# A minibinder for a HotDog ACOT-type domain

This site on a HotDog ACOT-type domain-containing protein from Burkholderiales poses a mixed chemical problem. Its strands expose valines beside charged side chains, while a strand edge and a glycine-rich loop offer backbone groups for hydrogen bonding. A binder has to cover the greasy surface without stranding polar atoms away from water.

Target sequence: MDWPTALSSASSTEMLRSELVLPRHANHYGTLFGPEALSWLGQNAHMVATRFCFQDIVMVAVKDVQFLAPVPLGSVLHIHSRVSRVGGTSMTVEVHARIDNAAPSDVLRATFEMVAVAAGKPCRITPRTPSEPQPLTSSASDL

Starting binder, 63 residues: MKINFKKGKWSESPDDFAIARFGLSNFPKMTGQEYTREELLELAKDIFGNDKLAERLVDLYFQ

In silico complex, binder last:
């Protein structure tokens, strides 16, 4: 799984966001709580899908969830999300994350299946025009 | 920037089946809509890229 060496904030198919692991995110061992981590991955998947096609998005499935290494309290977690497949009404978003250390290896991975909908019906994905301004490091998909 | 314009590629393994079944069966609840068999089948084929899996899932949904 490729990690971006440089990522423009204007990219329409990829997003790189960072989260600081705070005490409220951690378990009793002082590492990022698994459900919290998965929620962050899902929010980033939704954000990149929405940037890709300015349409309502429903998450249908998540698979290949991997918790590959503990993420200590106080770490900065960098989350990369990428639209890797576009079907008719569906897309696949690959999400992976690394902590701010020297080892270039993923600590988290998941693959999300998303569907574009209009008036409650699956609709054809319509990619946005190129070069959209990037949102700041916030969860636009707070549900 | 590499995007593959093709259907998904899900297997009929027990793990893939369970995840796909849960996702497809919840989709109407999340949208608040009812779908015909043909609509749901077309969606399942598009998402999972496996016609046999999609037909099994839709069959179970409409039981």
């Amino acid at each position: 799984m490729d990690w971006p060496t440089a990522l423009s904030s204007a990219s329409s198919t990829e997003m790189l966001r960072s989260e600081l692991v705070l005490p409220r995110h951690a378990n009793h061992y002082g590492t990022l709580f698994g459900p919290e981590a998965l929620s962050w991955l899902g929010q980033n998947a939704h954000m990149v899908a929405t940037r890709f096609c300015f349409q309502d998005i429903v998450m249908v499935a998540v698979k290949d969830v991997q918790f590959l290494a503990p993420v200590p309290l106080g770490s900065v977690l960098h989350i990369h999300s990428r639209v890797s497949r576009v079907g008719g009404t569906s897309m696949t978003v690959e999400v992976h994350a690394r902590i701010d250390n020297a080892a270039p290896s993923d600590v988290l991975r998941a693959t999300f299946e998303m569907v574009a909908v209009a008036a409650g019906k699956p609709c054809r994905i319509t990619p946005r025009t190129p070069s959209e301004p990037q949102p700041l490091t916030s969860s636009a998909s707070d549900l | 920037m590499k995007i593959n314009f093709k259907k998904g590629k899900w297997s009929e393994s027990p793990d893939d089946f369970a995840i796909a079944r849960f996702g497809l069966s919840n989709f109407p609840k999340m949208t608040g809509q009812e779908y015909t068999r043909e609509e749901l089948l077309e969606l399942a084929k598009d998402i999972f890229g496996n016609d046999k899996l999609a037909e099994r899932l839709v069959d179970l949904y409409f039981q």

All structures and outcomes here are model predictions, and experiments might show different effects on binding.

The binder starts with its N-terminal segment along target Arg82 to Val86 and two helices against the neighbouring surface. Each round applies binder mutations to the best design so far and is judged against it.

## Round 1: Thr31Phe and Asp46Ser

Thr31, in the first helix, grazes target Val58, Val117 and Gly120. Asp46, in the second, lies on the target's Gly87–Ser90 loop, hydrogen-bonding to its backbone and the Thr89 and Ser90 hydroxyls. The pair is predicted to destabilize the complex greatly and is dropped. No reliable pose emerges. Serine probably cannot replace a carboxylate that accepts several hydrogen bonds, though phenylalanine's bulk may also matter.

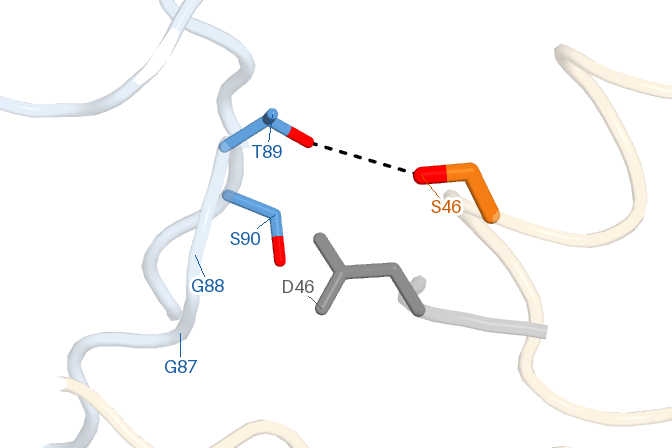
Asp46Ser beside target Gly87 to Ser90, with the old side chain gray, the new one orange and target residues blue. Throughout, dashed lines are the polar contacts of just the one model drawn; the text goes by what most predictions agree on, which may be fewer bonds.

## Round 2: Phe5Leu and Trp10Asp

Both positions lie in the N-terminal loop. Phe5 rests on target Val86, while Trp10 covers target Ala61, Lys63 and Glu113 and hydrogen-bonds to that glutamate. Strong destabilization is predicted, so neither mutation stays. The binder cannot be placed confidently. Aspartate may swap a hydrogen-bond donor for repulsion with Glu113, and leucine offers less surface than phenylalanine.

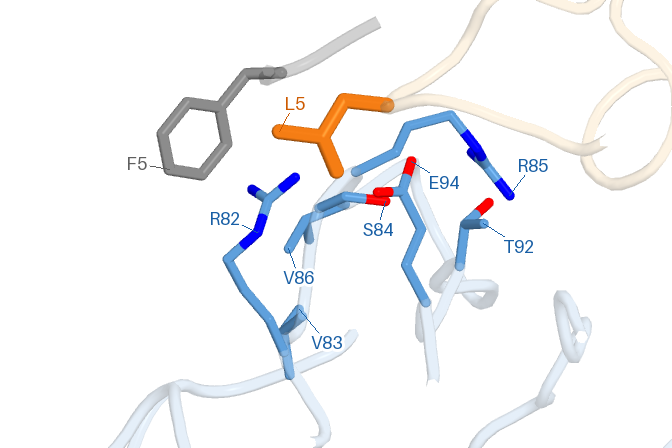
Phe5Leu, overlaid on the earlier pose, near target Arg82 to Val86.

## Round 3: Lys6Arg and Phe27His

Loop residue Lys6 only brushes target Arg85 and Val86. Phe27, in the first helix, sits on a hydrophobic patch formed by target Val58, Val60, Val115, Val117 and Pro122. This variant is predicted to destabilize the complex severely and is discarded. Its pose is uncertain, but polar histidine seems a poor match for valines.

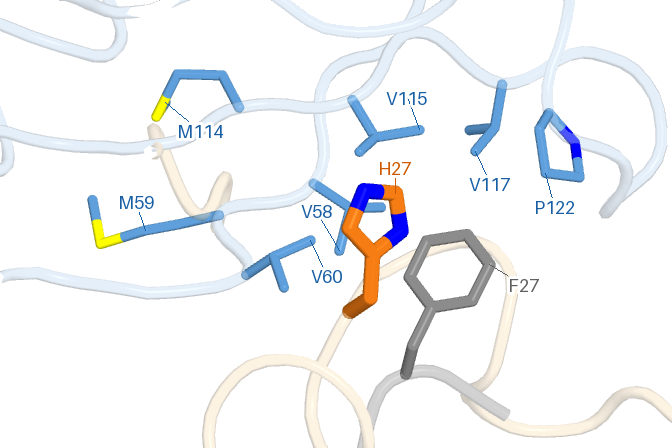
Phe27His, overlaid on the earlier pose, among target Val58, Val60, Val115, Val117 and Pro122.

## Round 4: Asp16Trp and Asp46Trp

Asp16, in the first helix, forms a salt bridge with target Lys63, and Asp46 holds the target's glycine-rich loop. The prediction is a far less stable complex, and both aspartates are retained. No dependable pose is found. Tryptophan can reproduce neither carboxylate's interactions, so either loss could be responsible.

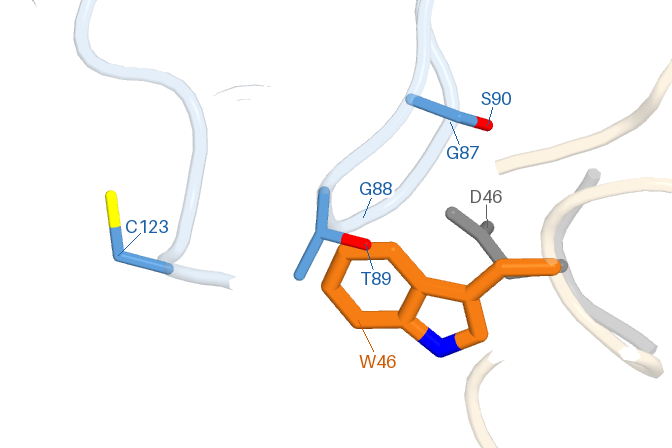
Asp46Trp, overlaid on the earlier pose, against target Gly87 to Ser90.

## Round 5: Phe27Tyr and Ile47Asp

Phe27 covers the target's valine patch, and Ile47, in the second helix, contacts target Val60, Glu113 and Val115. Together the mutations are predicted to destabilize the complex sharply and are rejected. Docking becomes uncertain. Both bring polar atoms to a greasy surface, and the aspartate may also repel Glu113.

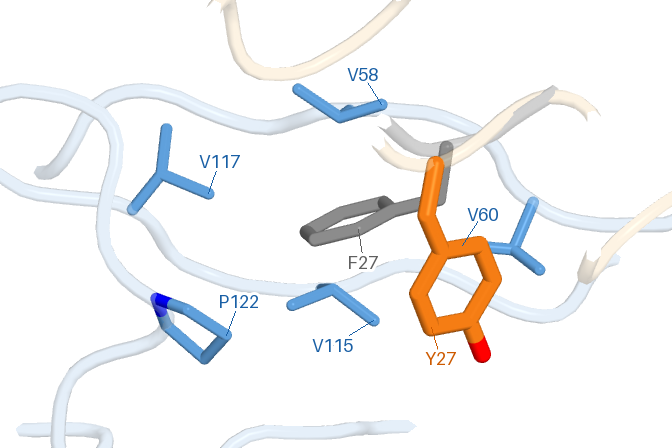
Phe27Tyr, overlaid on the earlier pose, with target Val58, Val60, Val115, Val117 and Pro122.

## Round 6: Gln33Lys and Asp46Glu

Gln33, between the helices, leans on target Gly120, while Asp46 bonds to the target's Gly87–Ser90 loop. A large loss of stability is predicted, and the pair is set aside. There is no trustworthy pose. Glutamate's extra length may fit the loop poorly, or the lysine may repel target Lys121.

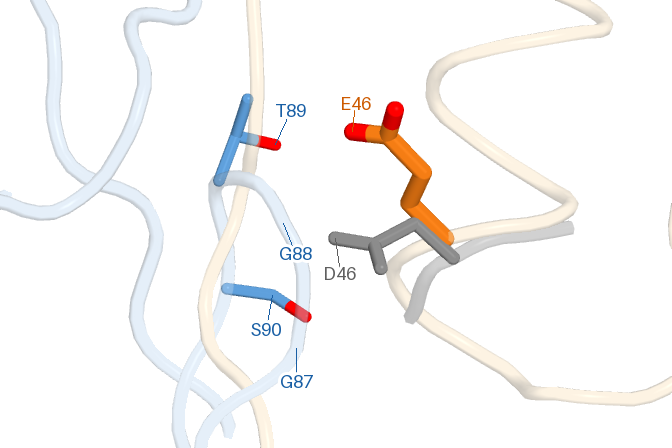
Asp46Glu, overlaid on the earlier pose, beside target Gly87 to Ser90.

## Round 7: Leu43Arg and Ile47Leu

These residues sit a turn apart in the second helix, Leu43 on target Val115 and Pro122, and Ile47 on target Val60, Glu113 and Val115. The mutations are predicted to destabilize the complex heavily and are not kept. The binder finds no clear placement. Putting arginine's charge on hydrophobic surface seems the likelier cause, since leucine is a mild substitute.

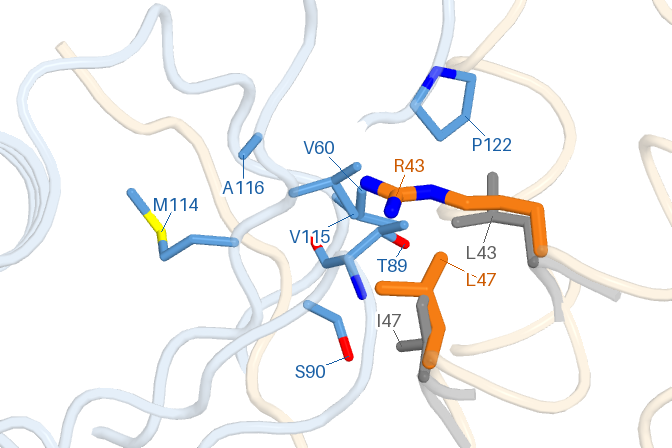
Leu43Arg and Ile47Leu, overlaid on the earlier pose, near target Val60, Val115 and Pro122.

## Round 8: Lys6Ala and Thr31Ile

Both old residues make only glancing contact, Lys6 with target Arg85 and Val86, and Thr31 with target Val58, Val117 and Gly120. The complex is predicted to be much less stable, so both revert. Ile31 settles on target Val117 and Gly120, and Asp46 gains a backbone hydrogen bond with target Arg85. However, Ala6 has no lasting contact, and the binder's first three residues lose contacts with target Thr13, Arg82 and Arg85. A loosened N-terminus may outweigh the added packing.

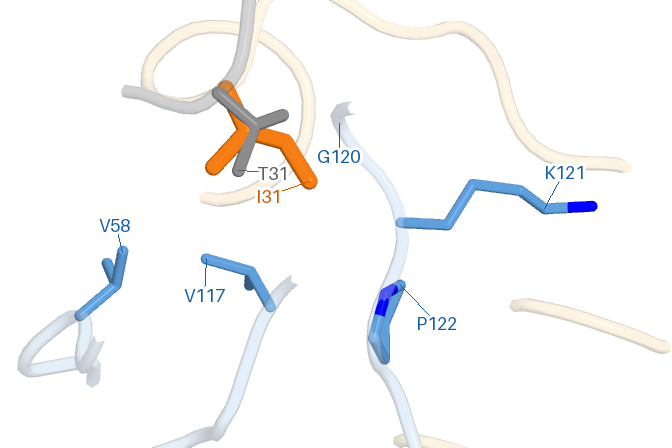
Thr31Ile near target Val58, Val117 and Gly120.

## Round 9: Met30Gln and Asp46Tyr

Met30, in the first helix, touches target Val58, and Asp46 caps the target's glycine-rich loop. This combination is predicted to destabilize the complex greatly and is abandoned. The pose is unresolved. Tyrosine probably cannot supply the carboxylate's hydrogen bonds, and the glutamine's effect cannot be separated.

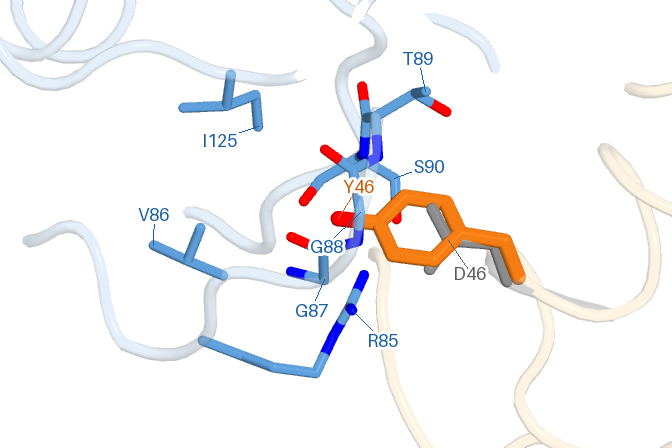
Asp46Tyr, overlaid on the earlier pose, beside target Arg85 to Ser90.

## Round 10: Lys2Glu and Phe22Gln

Lys2 makes a backbone hydrogen bond with target Arg82, while Phe22, in the first helix, has no lasting target contact. The pair is predicted to stabilize the complex and joins the best design so far. Neither new residue holds a steady contact here, so contacts do not explain the gain. Glutamate may suit the nearby target arginines, or glutamine may remove unneeded hydrophobic surface.

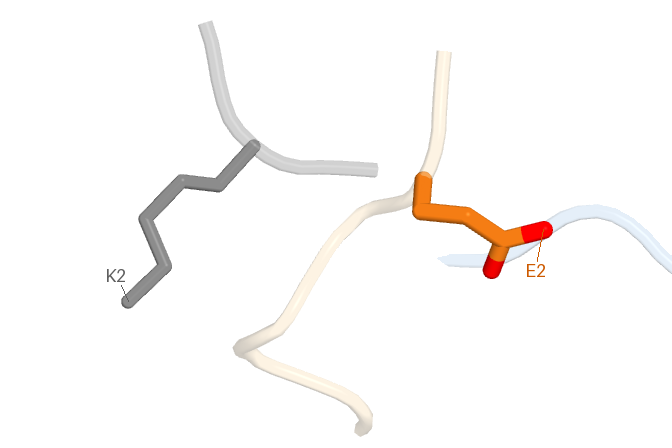
Lys2Glu, with the old binder overlaid on the new pose and no target residue close enough to draw.

## Round 11: Met30Gln and Glu34Lys

Met30 lies against target Val58, and loop residue Glu34 makes no persistent target contact. A more stable complex is predicted, and both mutations are carried forward. Gln30 keeps the Val58 contact and adds a hydrogen bond to the backbone of target Met59. Asp46 gains a backbone bond with target Arg85, while Lys34 stays clear. The new amide plausibly helps, though it is not tested alone, and this points to Asp46Tyr as the problem in round 9.

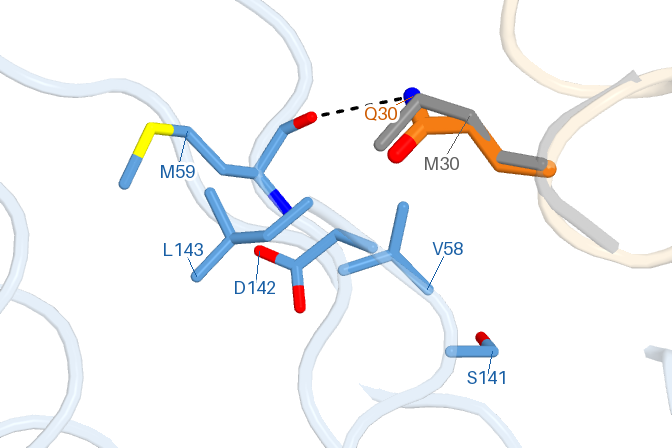
Met30Gln beside target Val58 and Met59.

## Round 12: Lys9Asn and Gln33Gly

Lys9, in the N-terminal loop, has no regular target partner, and Gln33 rests on target Gly120. These mutations are predicted to stabilize the complex and are adopted. Asn9 stays unengaged, and Gly33 only skims Gly120. Elsewhere, Lys6 gains backbone hydrogen bonds with target Arg85 and Val86, while Asp46 loses backbone bonds involving target Arg85 and Ser90. The benefit may be indirect, through loop shapes that improve strand pairing.

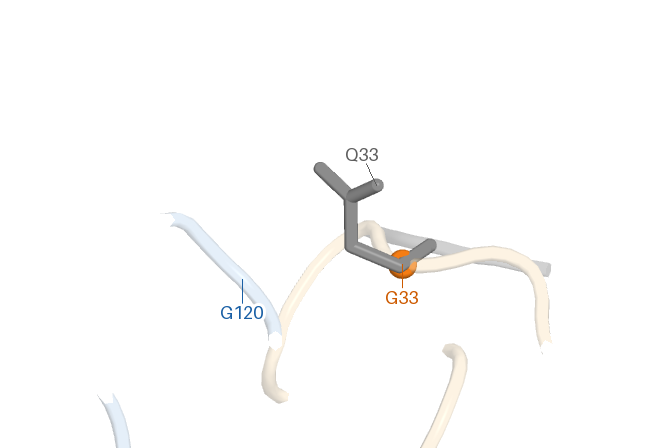
Gln33Gly next to target Gly120.

## Round 13: Trp10Phe and Leu43Ile

Trp10 spans target Ala61, Lys63 and Glu113, and Leu43 covers target Val115 and Pro122. Marked destabilization is predicted, so both are restored. Phe10 loses Ala61 and the hydrogen bond to Glu113, Ile43 loses Val115, and Ile47 slips off Glu113. A few new contacts, including binder Ile19 on target Lys63, apparently do not compensate. Phenylalanine lacks the indole NH, and isoleucine's branching probably limits its reach.

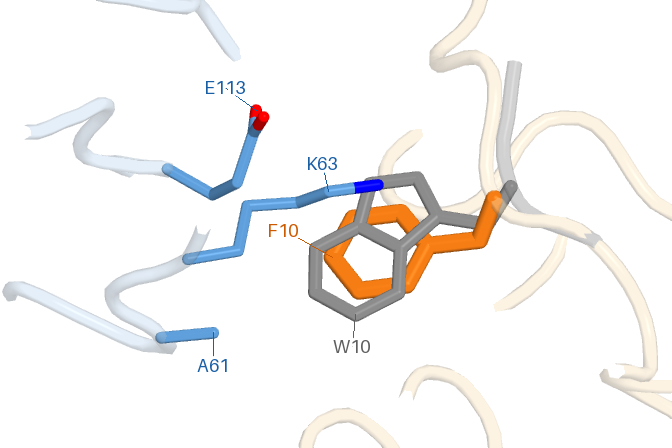
Trp10Phe with target Ala61, Lys63 and Glu113.

## Round 14: Phe27Tyr and Asp46Glu

Phe27 occupies the target's valine patch, and Asp46 bonds to the backbone of target Gly88 to Ser90 and the Ser90 hydroxyl. The pair is predicted to destabilize the complex severely and is dropped. Tyr27 keeps the same partners, and Glu46 even adds a bond to the target's Thr89 hydroxyl. Lys34 gains a backbone bond with target Lys121, but Ile3 leaves target Val83 and Lys6 loses its bond with target Val86. Burying tyrosine's hydroxyl may be costly, or the longer acid may shift the binder.

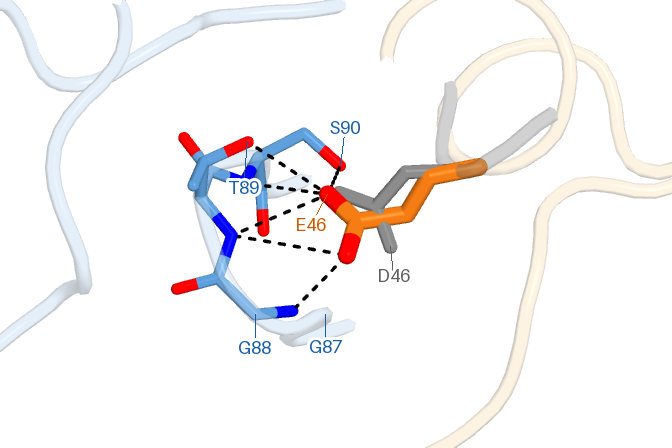
Asp46Glu against target Gly87 to Ser90.

## Round 15: Phe5Tyr and Ile47Thr

Phe5 sits on target Val86, and Ile47 on target Val60, Glu113 and Val115. Predicted stability is essentially unchanged, and the best design so far stands. Tyr5 keeps Val86, Thr47 trades its former partners for target Ser90, and Ile19 reaches target Lys63. Position 47 seems to tolerate a smaller neutral residue, unless the two mutations offset each other.

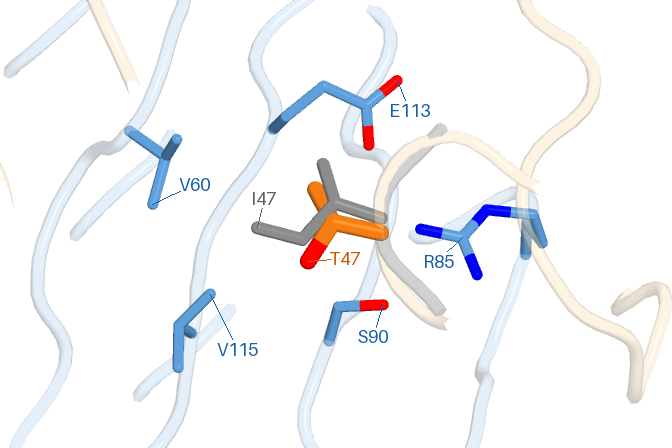
Ile47Thr among target Val60, Ser90, Glu113 and Val115.

## Round 16: Glu2Ile and Phe5Tyr

In the best design so far, Glu2 has a backbone hydrogen bond with target Arg82, and Phe5 contacts target Val86. This variant is predicted to destabilize the complex and is not retained. Tyr5 adds target Gly87 and Lys6 rests on target Arg85, but Ile2 disengages, Ile3 leaves target Val83 and Arg85, and Asn4 loses its pairing with target Ser84. Since round 15 accommodates Tyr5, the likelier cause is Glu2Ile loosening the strand.

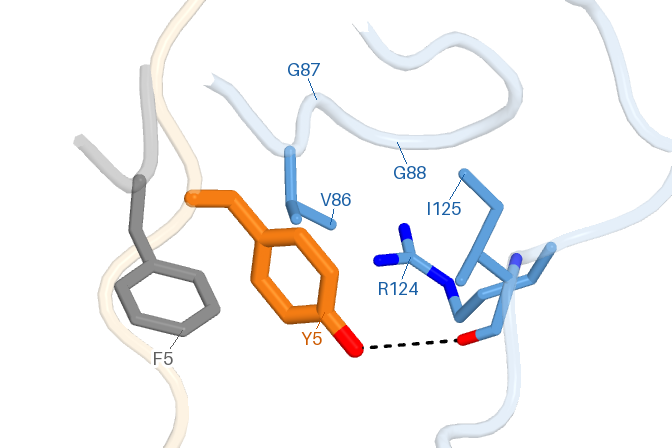
Phe5Tyr near target Val86, Gly87 and Gly88.

## Round 17: Lys7Arg and Phe27Lys

Loop residue Lys7 lightly touches target Arg85, while Phe27 covers the target's valine patch. A steep fall in stability is predicted, and the pair is discarded. No convincing pose remains. Lysine at position 27 probably fails by placing a charge among the valines, whereas Lys7Arg is conservative.

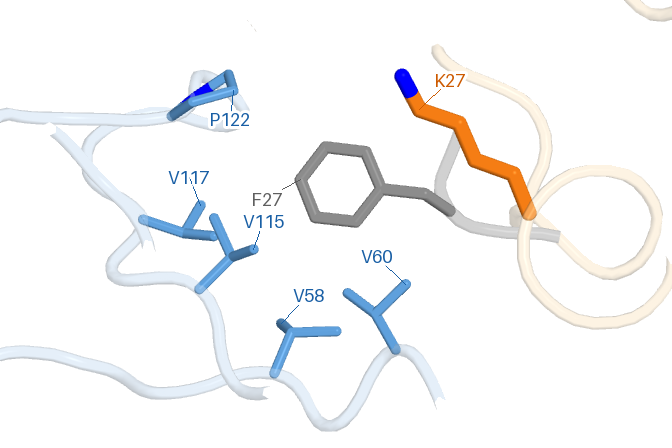
Phe27Lys, overlaid on the earlier pose, among target Val58, Val60, Val115, Val117 and Pro122.

## The resulting design

The best design overall comes from round 12 and carries Lys2Glu, Lys9Asn, Phe22Gln, Met30Gln, Gln33Gly and Glu34Lys. It is predicted to form a far more stable complex than the starting binder, with a confidently modelled interface.

Final binder: MEINFKKGNWSESPDDFAIARQGLSNFPKQTGGKYTREELLELAKDIFGNDKLAERLVDLYFQ

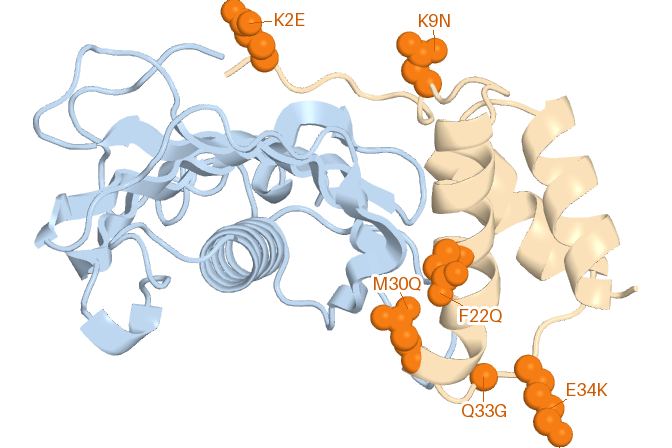
The whole final complex, with the target pale blue, the binder pale orange and side chains that differ from the start as orange spheres.

## What this target wants

Mutations come in pairs, so individual preferences are inferred. The predictions favor phenylalanine at binder position 27 and leucine at 43 on the target's valines and Pro122, aspartate at 46 against the glycine-rich loop, and tryptophan at 10 bonded to target Glu113. They also favor backbone pairing of binder residues 2 to 6 with target Arg82 to Val86, with hydrophobic Ile3 and an aromatic residue at 5.

At the rim, the favored design pairs Asp16 with target Lys63 and Glu39 with target Lys121, while Gln30 and Tyr35 bond to the backbones of target Met59 and Gly120. Position 47 appears to accept isoleucine or threonine.

The predictions disfavor charge on the valine patch, even a polar ring at 27, every tested replacement of Asp46 or Trp10, and mutations that loosen the N-terminal strand. They favor preserving these anchors and tuning the positions around them.